The target is an EthD family reductase from Erythrobacteraceae. Its binding site is a largely helical stretch of surface, rich in alanine, leucine and proline, and the binder is a nanobody (VHH).

Target sequence: MYRLINLYPTPDDPEEFKRYFVEVHLPLGANVPGAIRRGYAFAPDIQINGDIDCFCVFEADYESKEALLAALATPEAAAAGADVPNYSPKPARSLLYELTEI

Starting nanobody: QVQLVETGGGLVQPGGSLKLSCAASGSISSMFAVGWYRQAPGKQRELVATMFSDGTILSEDSVKGRFTISRDNAKNTVYLQMNSLKPEDTAVYYCNALRFGDGAEMYWGQGTQVTVSS

Predicted complex (target, then binder):
């Protein structure tokens, strides 16, 4: 299992971020092939030891590293990535990693 | 803004070889992915081979063992060595590059024709 997470900092206009993300951005991301699971959350409810500046988390799981990389190389993924500054002009951070089950 | 220019296409007999070159107007070492796509008449554009920033190479099954992607960062050039060419390889070949920064930027060349015919 290979996981992508995107972490978005607090925007200047949280309500417009939410509206745009759900109504415009997520439909673009739905065109990206190969994800086994996709999900998001706004304003994570609880932080332990936390002053983490994170307003939105997006997650996607892929069968393998190769599947994730192939998906990211598509024009659909590039279109979704090009859209990010339209709702999150503050830089997002992304982590791509192998998830080891315990 | 990066411009990509492909060269090296042409007409070749089955079993022959070609080496495609893609000259970039900017640095390719900062790209997340560089590679080659192709489009045959009446078909959708498809991945041929892509090299990622971590060194991972992905290629289509039908070209594995015959096509080799490489790059020269000092020359800002990506290569596709095509051996044992088949009529099914006939297509326009496009150079492609993808950069992730604050947003994603995808660049395409204008393409070079490869024709494999007796």
């Amino acid at each position: 299992m290979y996981r992508l997470i995107n972490l978005y900092p607090t925007p200047d206009d949280p309500e417009e971020f939410k509206r745009y993300f759900v109504e415009v951005h997520l439909p673009l991301g739905a065109n990206v092939p190969g994800a086994i699971r996709r999900g998001y959350a706004f304003a994570p409810d609880i932080q332990i030891n936390g002053d983490i500046d994170c307003f939105c988390v997006f997650e996607a799981d892929y069968e393998s590293k190769e599947a994730l990389l192939a998906a990211l190389a598509t024009p659909e993924a590039a279109a979704a990535g090009a859209d990010v500054p339209n709702y999150s002009p503050k830089p997002a951070r992304s982590l791509l990693y192998e998830l080891t089950e315990i | 803004q990066v411009q990509l220019v492909e060269t090296g296409g042409g007409l070749v007999q089955p079993g022959g070889s070609l080496k495609l070159s893609c000259a970039a107007s900017g640095s390719i070492s900062s790209m997340f992915a560089v590679g080659w796509y192709r489009q045959a008449p009446g078909k959708q554009r498809e991945l041929v081979a892509t090299m990622f920033s971590d060194g991972t190479i992905l290629s289509e099954d039908s070209v594995k063992g015959r096509f080799t992607i490489s790059r020269d960062n000092a020359k800002n050039t990506v290569y596709l060595q095509m051996n044992s060419l088949k009529p099914e390889d006939t297509a326009v070949y496009y150079c492609n590059a993808l950069r992730f920064g604050d947003g994603a930027e995808m660049y395409w060349g204008q393409g070079t024709q490869v024709t494999v015919s007796s």

All structures and binding effects here come from computation, and none is measured. Numbering is sequential along each chain and follows no antibody scheme.

At the start, the binder's Phe32 in CDR1 and Phe52, Thr56 and Leu58 in CDR2 gather around target Leu69, while Ala104 and Met106 in CDR3 meet target Ala78. Each mutant is built on the current lead, the best design so far, and compared with it.

What does Met106Trp do, given that the binder's methionine rests on target Pro75 and Ala78? The change is expected to reduce affinity greatly. The mutant cannot be placed reliably on the target, perhaps because a rigid indole does not fit where the flexible methionine lies.

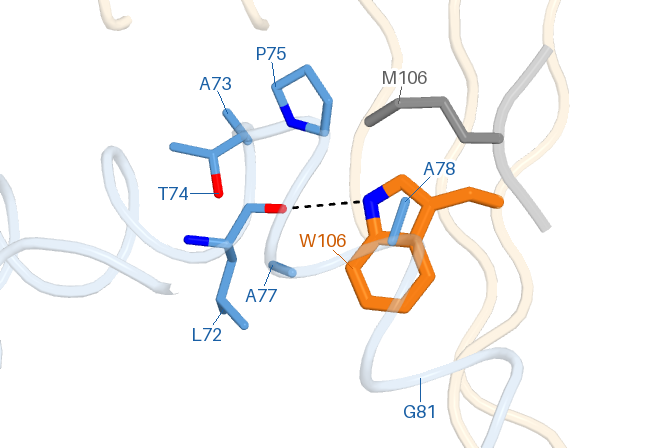
Met106Trp, with the old side chain in gray, the new one in orange and target residues, including Pro75 and Ala78, in blue. In every panel, a dashed line is a polar contact in that particular model; the text counts only contacts that most of the models share.

How does Leu98Tyr fare in CDR3, where the leucine only grazes target Leu72, Ala73 and Ala78? This mutant is expected to be a far weaker binder. No dependable complex emerges, which suggests that light contact need not mean room for a large, polar-tipped ring.

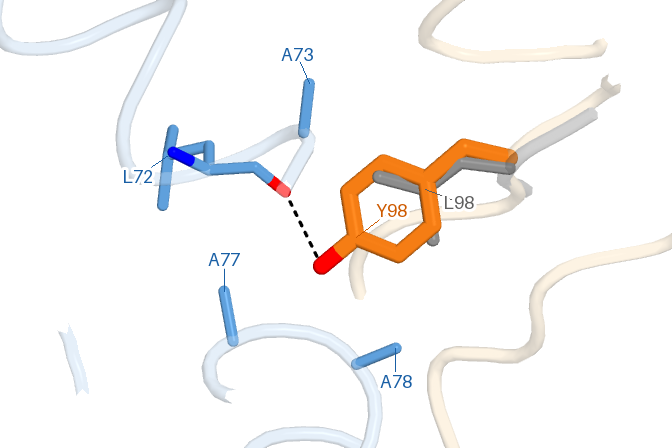
Leu98Tyr beside target Leu72, Ala73 and Ala78.

What follows from Gly103Ser, at a CDR3 glycine that just brushes target Gly81 and Pro85? The change is expected to enhance affinity, and this mutant becomes the current lead. Serine settles against Pro85, while binder Phe100 gains contact with target Leu72 and binder Asp102 with target Pro91. Replacing the flexible glycine may steady the whole loop against the surface.

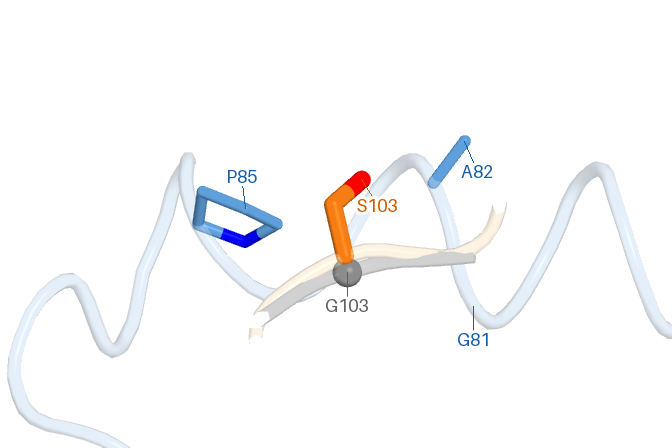
Gly103Ser near target Gly81, Ala82 and Pro85.

What happens with Phe52Leu, where the binder's ring lies on target Leu69 and Ala73? A large loss of affinity is expected. The binding geometry becomes uncertain, possibly because leucine, though hydrophobic, lacks the broad face that covers this patch.

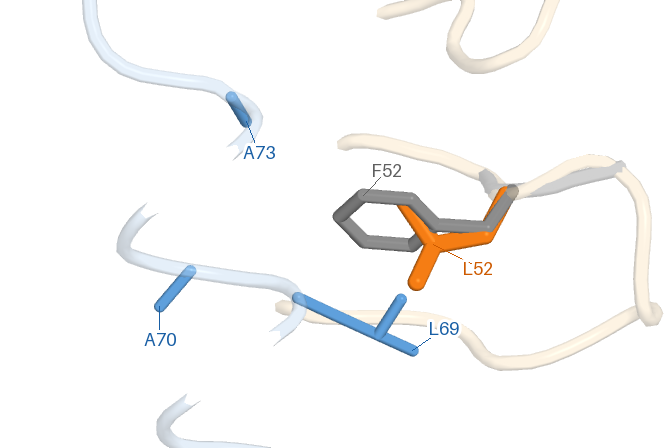
Phe52Leu, overlaid on the earlier design's pose, with target Leu69, Ala70 and Ala73.

How does Met106Ser affect the binder at its contact with target Pro75 and Ala78? The mutant is expected to be a weaker binder. Serine makes no lasting contact with the target and is probably too short and polar to cover these nonpolar residues.

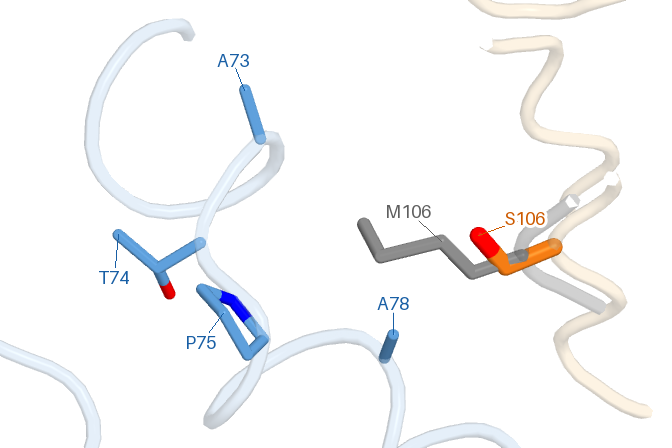
Met106Ser with target Thr74, Pro75 and Ala78.

What does Ser103Asp bring, where the binder's serine leans on target Pro85? It is expected to reduce affinity sharply. No trustworthy placement is found, and one plausible cause is the cost of burying a charge against a surface with nothing to balance it.

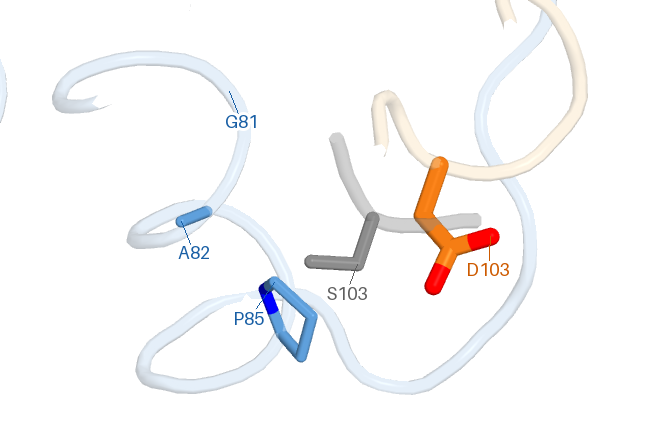
Ser103Asp facing target Gly81, Ala82 and Pro85.

And Ser103Thr, which adds a methyl group at the same contact with target Pro85? Affinity is expected to stay about the same, so the current lead keeps serine. Threonine also rests on Pro85, suggesting that either small, uncharged side chain serves.

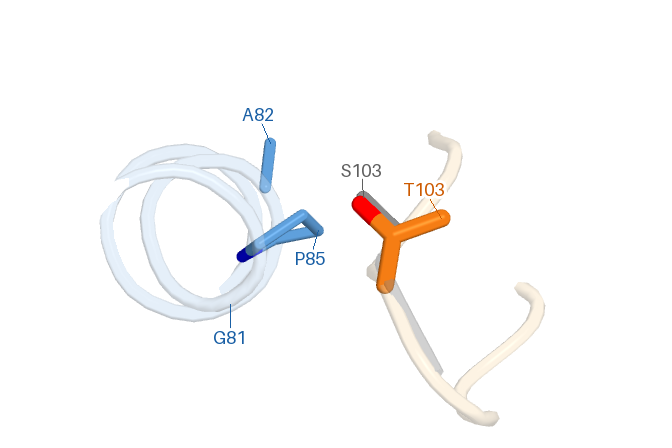
Ser103Thr alongside target Gly81, Ala82 and Pro85.

What comes of Asp102Tyr, at a CDR3 aspartate that touches target Pro91? The mutant is expected to be a stronger binder and becomes the current lead, carrying Gly103Ser with it. Tyrosine lies against target Pro85, Ser88, Pro89, Lys90 and Pro91, and hydrogen-bonds to the backbone of Ser88 and Pro89. Aromatic rings pair well with prolines, so the gain likely reflects both that packing and the new hydrogen bonds.

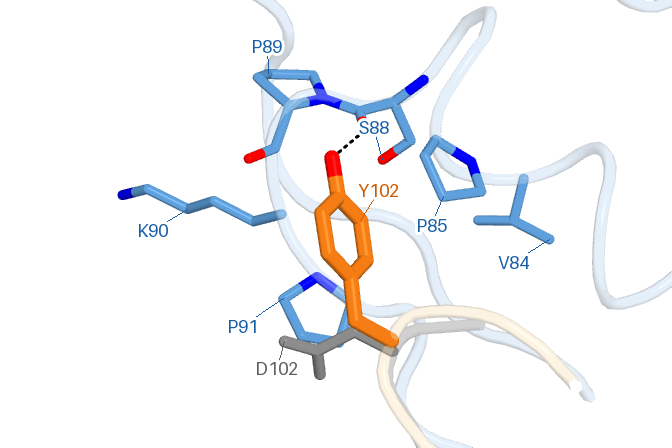
Asp102Tyr with target Pro85 and the loop from Ser88 to Pro91.

How does Thr56Tyr fare, where the binder's threonine meets target Leu69? Little change in affinity is expected, and threonine stays. The tyrosine reaches target Lys65 as well as Leu69, but binder Leu58 loses its own contact with Leu69, so gain and loss may cancel.

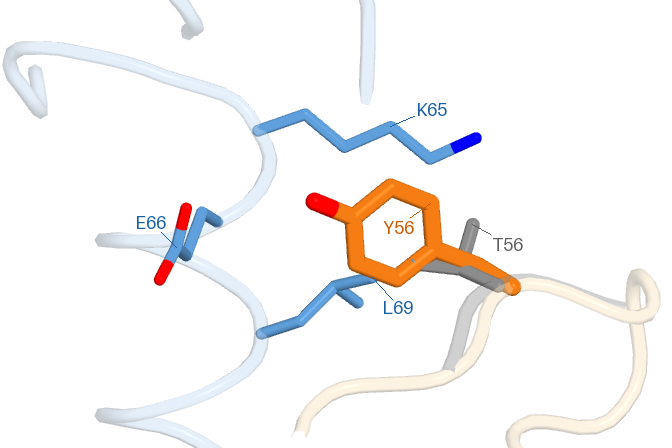
Thr56Tyr near target Lys65, Glu66 and Leu69.

What about Ala104Ile, where the binder's alanine sits on target Ala78 and Gly81 and shares a backbone-to-backbone hydrogen bond with Gly81? The change is expected to reduce affinity greatly. Isoleucine touches both residues, but the hydrogen bond disappears and binder Tyr102 no longer packs against target Ser88. The branched side chain probably pushes the two backbones apart.

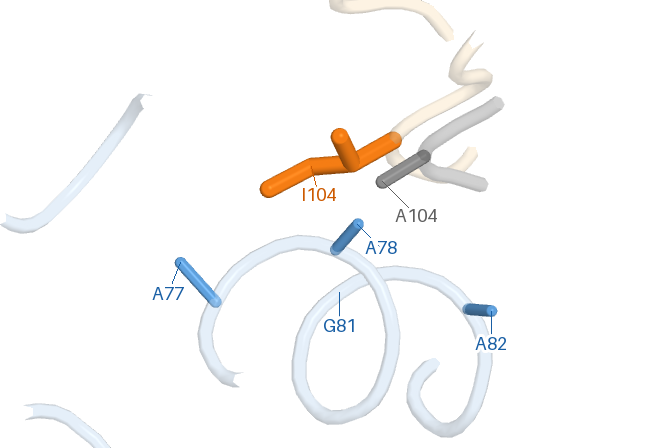
Ala104Ile opposite target Ala77, Ala78, Gly81 and Ala82.

What does Leu98Gln do at the binder's light contact with target Leu72, Ala73 and Ala78? A much weaker binder is expected. Glutamine still skims Leu72 and Ala73, but binder Tyr102 loses its packing and hydrogen bond with target Ser88, and binder Ser103 leaves target Pro85. Taken with Leu98Tyr, this suggests that leucine's shape and nonpolar character help position CDR3.

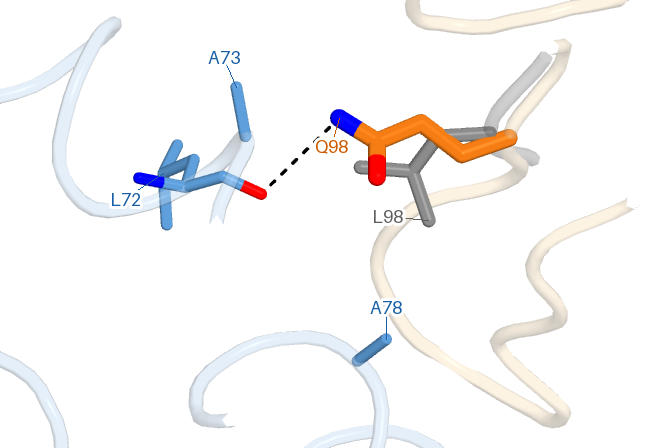
Leu98Gln next to target Leu72, Ala73 and Ala78.

What results from Ser103Phe, which puts a ring where the binder's serine touches target Pro85? The change is expected to reduce affinity. Phenylalanine keeps the Pro85 contact, but binder Tyr102 loses its packing against target Ser88, so the extra bulk may displace that neighbor.

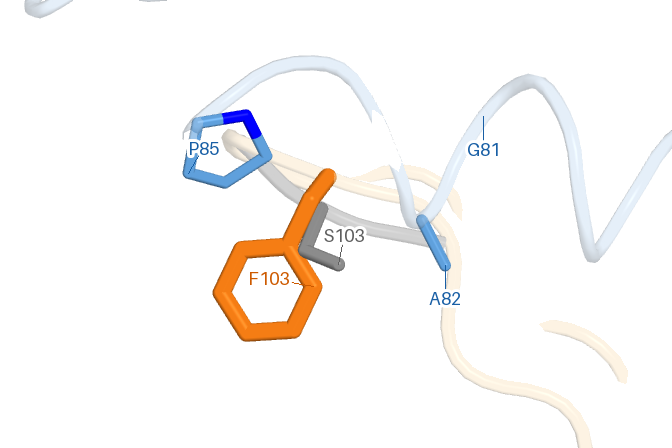
Ser103Phe with target Gly81, Ala82 and Pro85.

How does Phe32Tyr turn out, adding a hydroxyl to the binder ring that meets target Leu69 and Leu72? This mutant is expected to be a far weaker binder. Its position on the target is uncertain, but a hydroxyl among leucines would plausibly shed water without finding a hydrogen-bond partner.

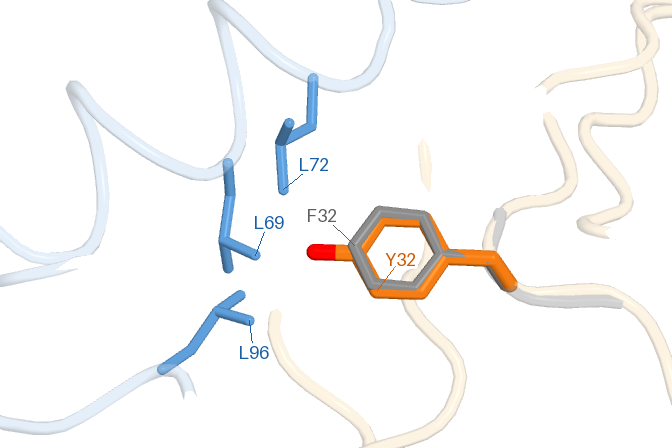
Phe32Tyr, overlaid on the earlier design's pose, with target Leu69, Leu72 and Leu96.

What is the effect of Tyr102Thr, where the binder's tyrosine spans target Pro85 and the loop from Ser88 to Pro91? Reduced affinity is expected. Threonine makes only glancing contact with target Val84, Pro85, Pro89 and Pro91, and the hydrogen bonds are gone. Like the original aspartate, it seems too short to cover the loop.

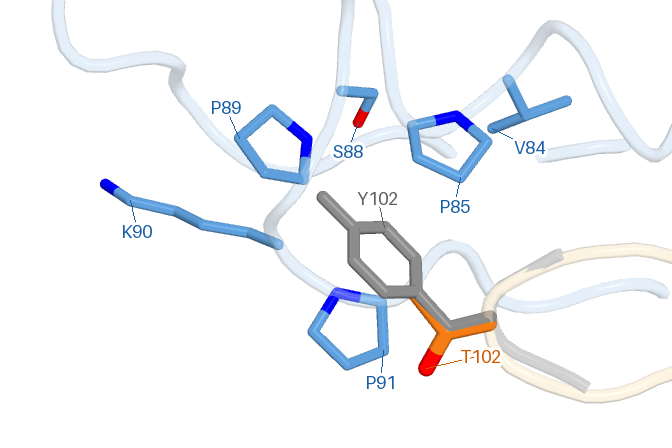
Tyr102Thr near target Val84, Pro85, Pro89 and Pro91.

What happens with Leu58Tyr, where the binder's leucine lies against target Glu66, Leu69 and Ala70? The change is expected to reduce affinity sharply. Tyrosine holds no consistent contact with the target, perhaps because the longer, flat side chain cannot nestle against the helix as leucine does.

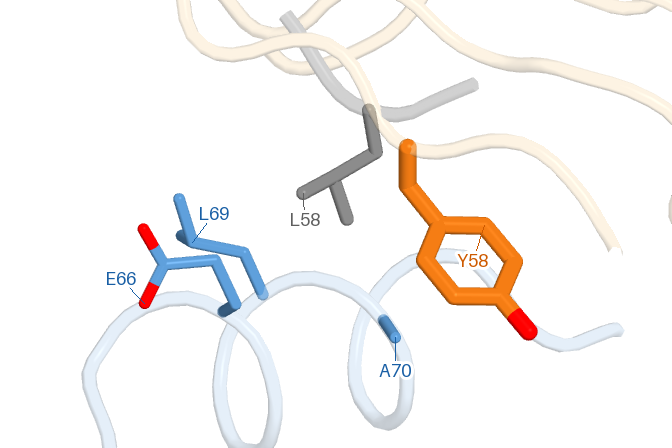
Leu58Tyr beside target Glu66, Leu69 and Ala70.

How does Phe52Ile fare at the binder's contact with target Leu69 and Ala73? The mutant is expected to be a much weaker binder. As with leucine here, no reliable binding geometry emerges, which points to a need for the ring's size or flatness.

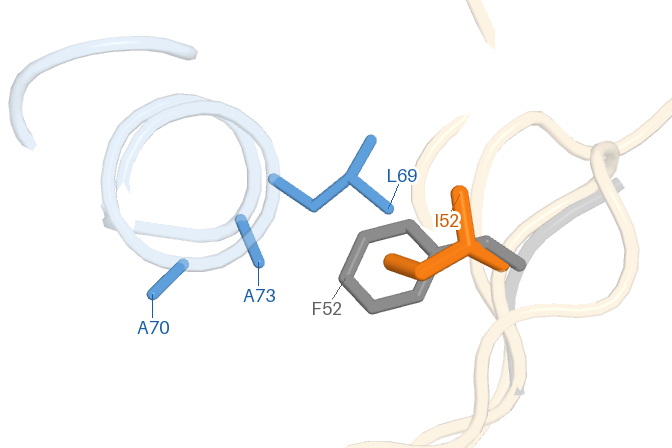
Phe52Ile, overlaid on the earlier design's pose, with target Leu69, Ala70 and Ala73.

The best design overall carries Gly103Ser and Asp102Tyr, and it is expected to be a far stronger binder than the starting nanobody. Its interface is predicted with confidence.

Final nanobody: QVQLVETGGGLVQPGGSLKLSCAASGSISSMFAVGWYRQAPGKQRELVATMFSDGTILSEDSVKGRFTISRDNAKNTVYLQMNSLKPEDTAVYYCNALRFGYSAEMYWGQGTQVTVSS

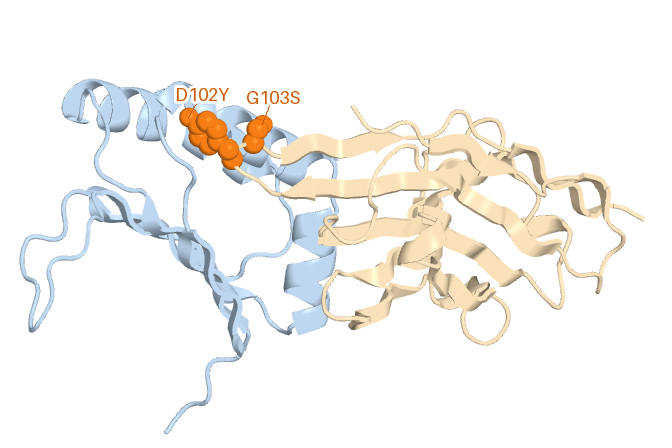
The whole final complex, with the target in pale blue, the binder in pale orange and the changed side chains, Tyr102 and Ser103, as orange spheres.

Against this target, the predictions favor closely fitted hydrophobic side chains around target Leu69: phenylalanine at binder positions 32 and 52, and leucine at 58. Position 56 accepts threonine or tyrosine. The salt bridge from binder Asp54 to target Lys65 and the hydrogen bond from binder Tyr37 to the backbone of target Ala73 persist, though no mutant tests them.

In CDR3, the predictions favor tyrosine at 102 for the target's proline-rich loop, a small uncharged serine or threonine at 103, and alanine at 104, where the backbones meet. They also favor leucine at 98, despite its light contact, and the flexible, nonpolar methionine at 106. They argue against added bulk at 58, 98, 104 or 106, polar groups at 32, 98 or 106, a negative charge or large ring at 103, and removing the ring at 52 or 102.